Q: A tryptophan sits on one of the strands at the binding site of this target, a WH1 domain-containing protein. I have its sequence and that of a 64-residue minibinder.

Target: MCPLQKVQFQSCIATVKSDEQSICQARAAVMVYDDANKKWVPAGGSTGFSRVHIYHHTGNNAFRVVGRKIQDHQVVINCAIPKGLKYNQATQTFHQWRDARQVYGLNFGSKEDANVFATCMLSSSTT

Starting binder: DEEDDEELNFKKYSDDEKEEARAKIIARFERRYIRKDPGLFATLSGQILFMEYLNRQLDKAYAQ

How do they meet?

A: That tryptophan, Trp40, lies against the binder's second helix, which also covers the target's Met31, Phe94 and Asn107. The binder's first helix and connecting loop add further contacts. All structures and outcomes here are computed, not measured.

Q: In the binder's loop, Phe41 rests on the target's Thr93, Asn107 and Gly109. What's the likely effect of F41P?

A: Likely a large gain in binding. Proline keeps only the Gly109 contact, so contacts don't explain it; its ring may hold the loop in a suitable shape. This variant becomes the working design.

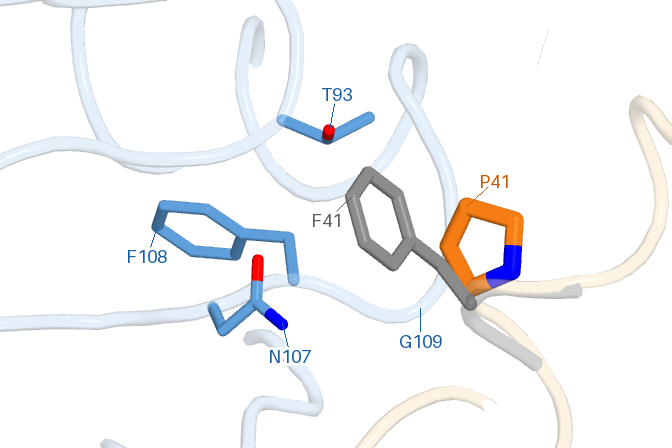
F41P near target Thr93, Asn107 and Gly109, with the old side chain gray, the new one orange and target residues blue. The close-ups each come from a single predicted structure, whose polar contacts are dashed; the text goes by what most predictions agree on, which may be fewer bonds.

Q: Binder Ile34, in the first helix, grazes target Thr93, and the loop's Ala42 shares a backbone hydrogen bond with target Gly109. How does I34G with A42W fare against the working design?

A: It is predicted to fare far worse, with no reliable binding arrangement. Glycine may weaken the helix, or tryptophan crowd the loop; this pair can't separate them.

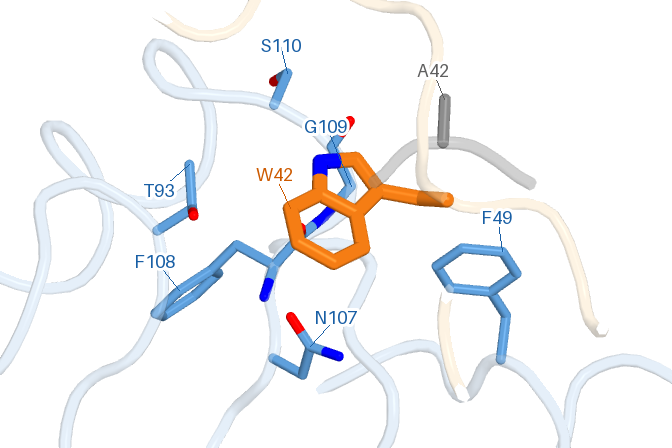
A42W near target Phe49, Gly109 and Ser110.

Q: Leu54, in the binder's second helix, leans on target Trp40. Does the L54E variant lose affinity?

A: Yes, predicted affinity falls sharply, and the binder can't be placed with confidence. A charged carboxylate probably makes a poor partner for the tryptophan's nonpolar surface.

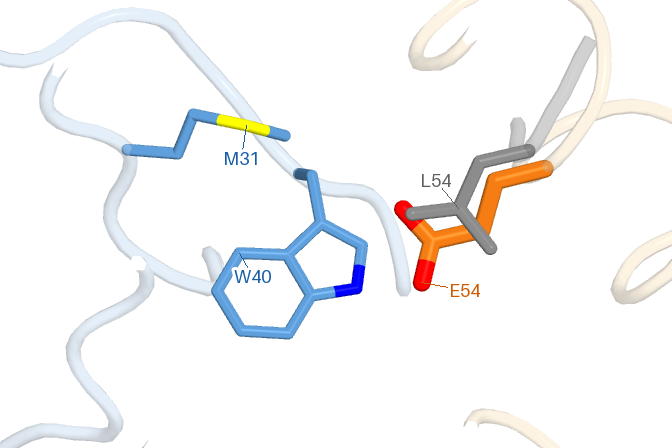
L54E laid onto the working design's pose, beside target Met31 and Trp40.

Q: On the same helix, Gln47 touches target Ala29, Phe49 and Asn107, hydrogen-bonding to that asparagine's side chain and backbone. Say what Q47L does to the interaction.

A: It loosens the modelled interaction greatly. Leucine touches target Ala29, Thr47, Gly48 and Phe49, but its side chain can't hydrogen-bond to Asn107, which is probably the main cost. Binder Leu44 and Ile48 also leave Thr47.

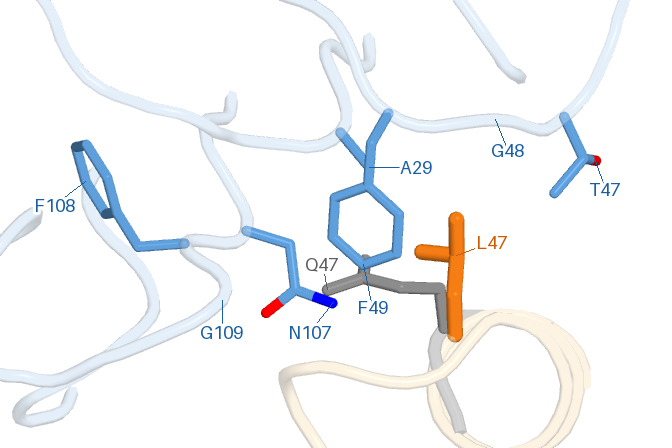
Q47L among target Ala29, Phe49 and Asn107.

Q: Binder Phe50, a turn along, sits against target Met31, Phe94 and Asn107. What happens to binding with F50Y?

A: Predicted binding deteriorates badly. Tyrosine keeps Phe94 and Asn107 but loses Met31, suggesting that its hydroxyl fits poorly in this largely nonpolar spot.

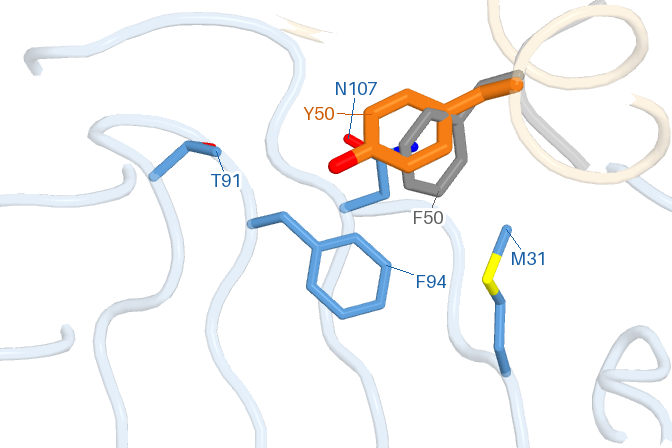
F50Y beside target Met31, Phe94 and Asn107.

Q: In the binder's second helix, Leu44 meets target Thr47, while Leu58 only brushes target Tyr33, Lys38 and Trp40. Is L44I with L58W worth pursuing?

A: No, it is expected to bind far worse, and no convincing complex emerges. Isoleucine's branching or tryptophan's bulk could be responsible.

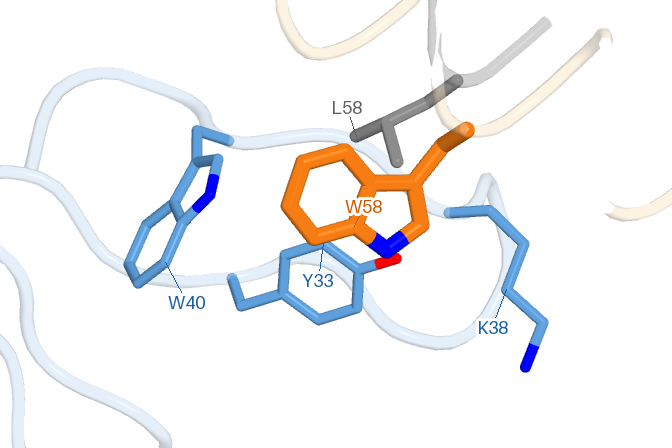
L58W near target Tyr33, Lys38 and Trp40.

Q: Back at binder Phe50, against target Met31, Phe94 and Asn107, what's the likely effect of F50L?

A: Likely a loss in binding, though a milder one than predicted for tyrosine. The Met31 contact goes again. Leucine is suitably nonpolar but perhaps too short to span the patch.

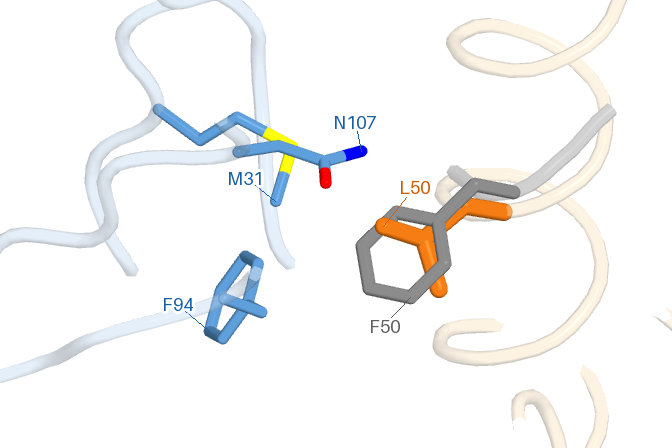
F50L beside target Met31, Phe94 and Asn107.

Q: The binder's Pro41 touches target Gly109, and its Ala42 bonds to that glycine's backbone. How does P41F with A42Y fare?

A: Far worse in the prediction, which finds no dependable pose. Undoing the helpful proline probably contributes, leaving tyrosine's share unknown.

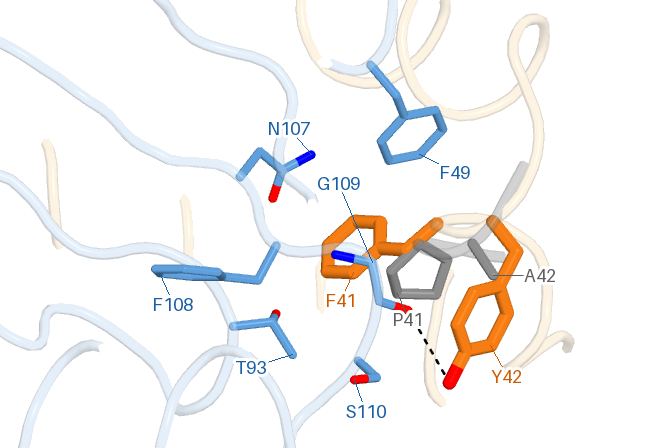
P41F and A42Y near target Phe49, Thr93 and Gly109.

Q: Returning to binder Leu54, on target Trp40, does the L54K variant lose affinity?

A: Yes, much of the computed affinity is lost, and the binder's placement is uncertain. With both charges disfavored, this position appears to need a nonpolar side chain.

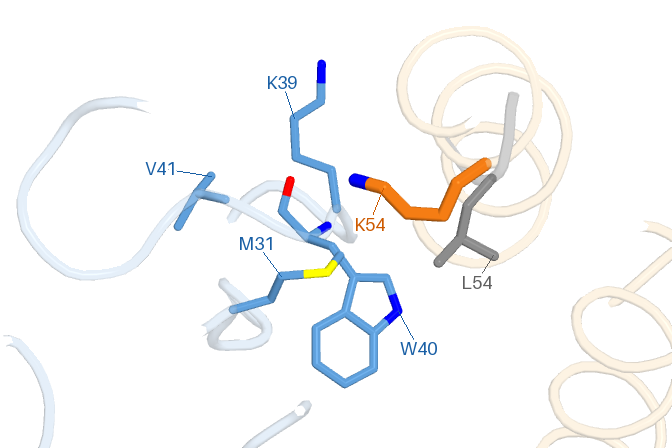
L54K laid onto the working design's pose, near target Met31, Lys39 and Trp40.

Q: Beside that leucine, binder Asn55 touches target Lys39 and Trp40 and hydrogen-bonds to the tryptophan's backbone. Say what L54F with N55D does to the interaction.

A: It loosens the predicted interaction severely, leaving no trustworthy arrangement. Phenylalanine may be too bulky, or aspartate may break the hydrogen bond; neither substitution is isolated.

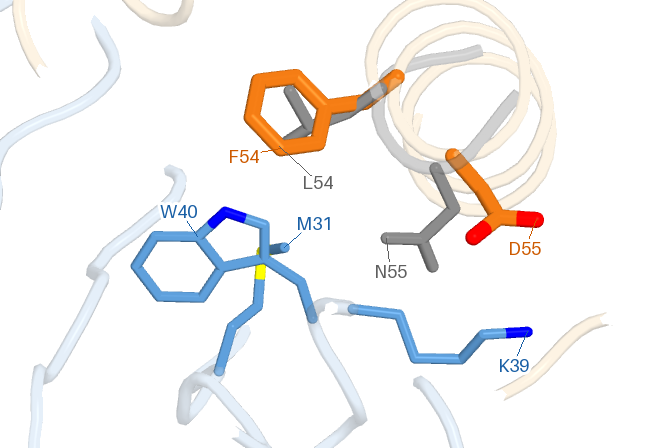
L54F and N55D laid onto the working design's pose, near target Met31, Lys39 and Trp40.

Q: Binder Ala42 holds target Gly109 through its backbone. What happens with A42W alone?

A: Binding is expected to deteriorate steeply. Tryptophan reaches target Arg27, Phe49, Gly109 and Ser110 and still bonds to Gly109, but binder Gln47 loses its hydrogen bond to the backbone of target Asn107. The bulk may disturb that anchor, and could be enough to explain the loss with I34G.

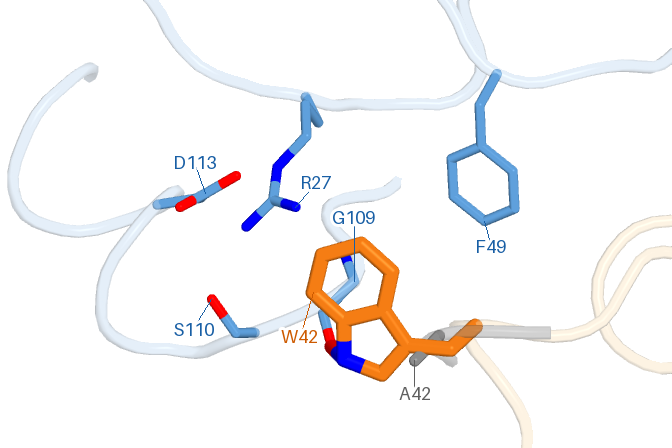
A42W among target Arg27, Phe49, Gly109 and Ser110.

Q: Glu19, in the binder's first helix, starts out salt-bridged to target Lys86, but in the working design it only skims target Asn88, Gln96 and Arg98. Is E19Y worth pursuing?

A: Yes, it is predicted to bind far better. Tyrosine lies against target Gln96, Arg98 and Val103, its ring probably covering surface that glutamate leaves open. Binder Asp16 also gains a salt bridge to Arg98. E19Y joins the working design.

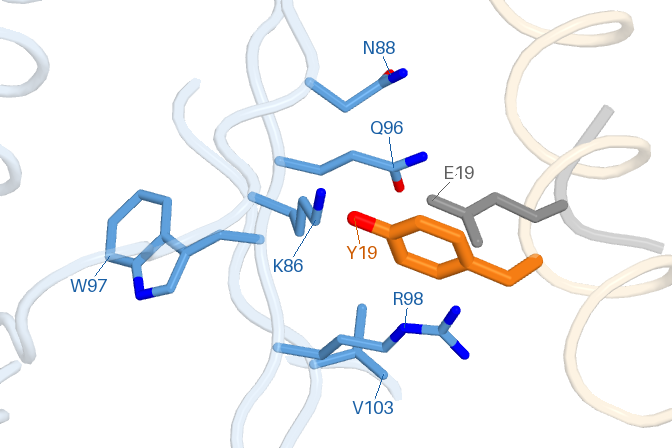
E19Y near target Gln96, Arg98 and Val103.

Q: Binder Ile26, in the first helix, contacts target Phe94, and binder Leu58 lightly touches target Tyr33, Lys38, Lys39 and Trp40. What's the likely effect of I26A with L58I?

A: A predicted gain in binding, and both are carried forward. Alanine still meets Phe94, and isoleucine stays peripheral. Binder Tyr19 adds a backbone hydrogen bond to target Gln96 and contact with target Trp97. The first helix may settle more snugly, though neither substitution can take sole credit.

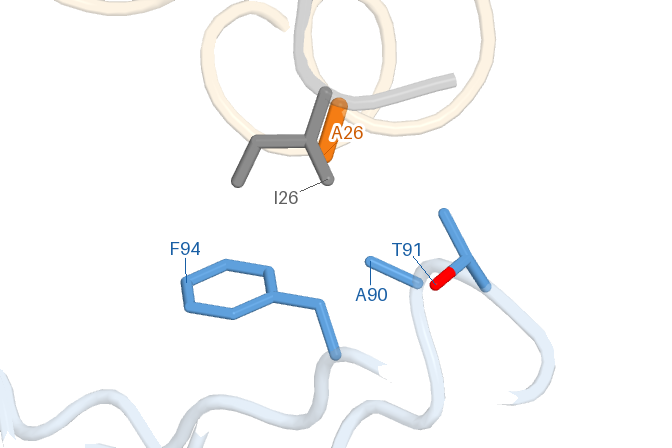
I26A beside target Ala90, Thr91 and Phe94.

Q: On the binder's second helix, Leu44 touches target Thr47, and Met51 lies across target Met31, Trp40, Val41 and Pro42. How does L44M with M51A fare?

A: About equally in the prediction, so neither is kept. The new methionine adds target Gly48 and Phe49, while alanine scarcely reaches Met31. A gain may offset a loss, or both may matter little.

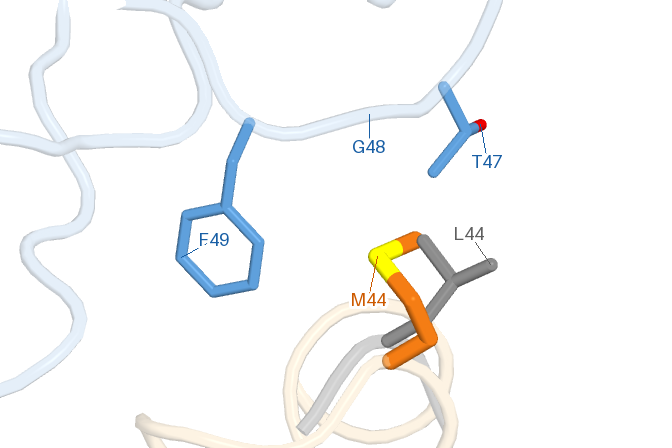
L44M beside target Thr47, Gly48 and Phe49.

Q: On the binder's first helix, Asp15 grazes target Arg98, and Arg22 rests on target Tyr33. Does D15N with R22M lose affinity?

A: No, predicted affinity is preserved, and the working design stands. Asparagine remains marginal, while methionine touches Tyr33 and target Trp40, apparently without net benefit.

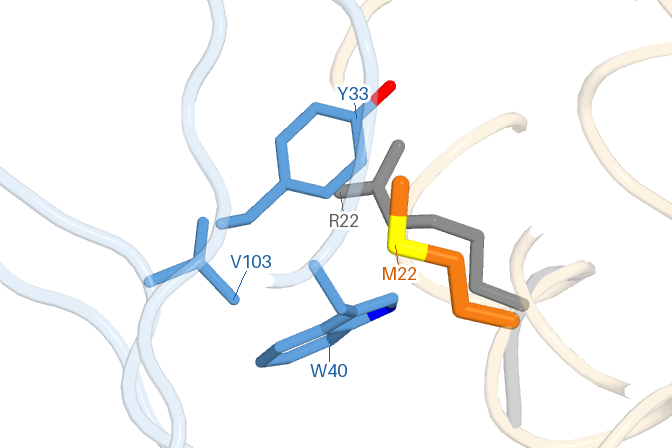
R22M near target Tyr33, Trp40 and Val103.

Q: With binder Arg22 still on target Tyr33, say what R22W does to the interaction.

A: Nothing notable; the modelled interaction holds, and arginine stays. Tryptophan contacts target Tyr33, Trp40 and Val103, so this position seems to tolerate extra packing without rewarding it.

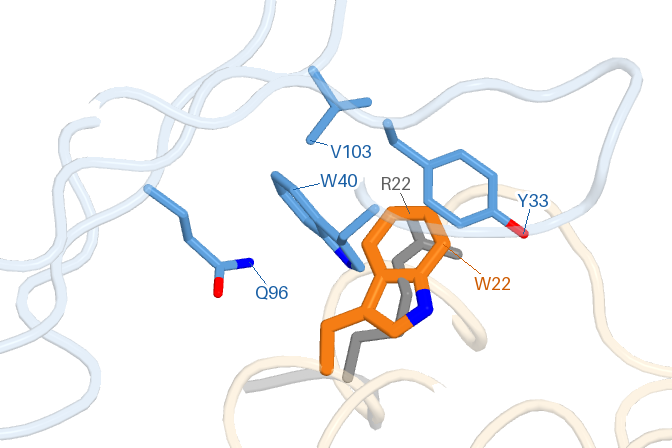
R22W near target Tyr33, Trp40, Gln96 and Val103.

Q: Which design comes out best overall?

A: The one carrying F41P, E19Y, I26A and L58I. It is predicted to bind far better than the start, with a confidently modelled interface.

Its sequence: DEEDDEELNFKKYSDDEKYEARAKIAARFERRYIRKDPGLPATLSGQILFMEYLNRQIDKAYAQ

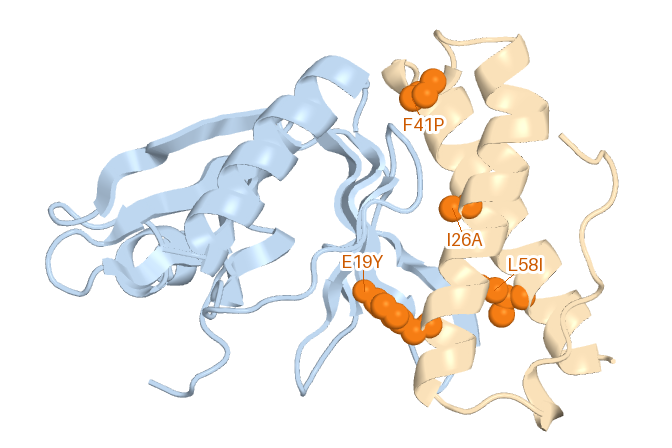
The final complex, with the target pale blue, the binder pale orange and side chains that differ from the start as orange spheres.

Q: What does this target want from a binder?

A: On the binder's second helix, the predictions favor glutamine at 47 to hydrogen-bond with target Asn107, phenylalanine at 50 to span target Met31 and Phe94, and leucine at 54 against target Trp40. In the loop, they favor proline at 41 and a small alanine at 42, beside target Gly109. On the first helix, they favor tyrosine at 19 across target Gln96, Arg98 and Val103. Alanine at 26 and isoleucine at 58 help as a pair, while position 22 is permissive.

They disfavor charge at binder position 54, tyrosine or leucine at 50, tryptophan at 42, and trading the hydrogen bonds at 47 for nonpolar contact.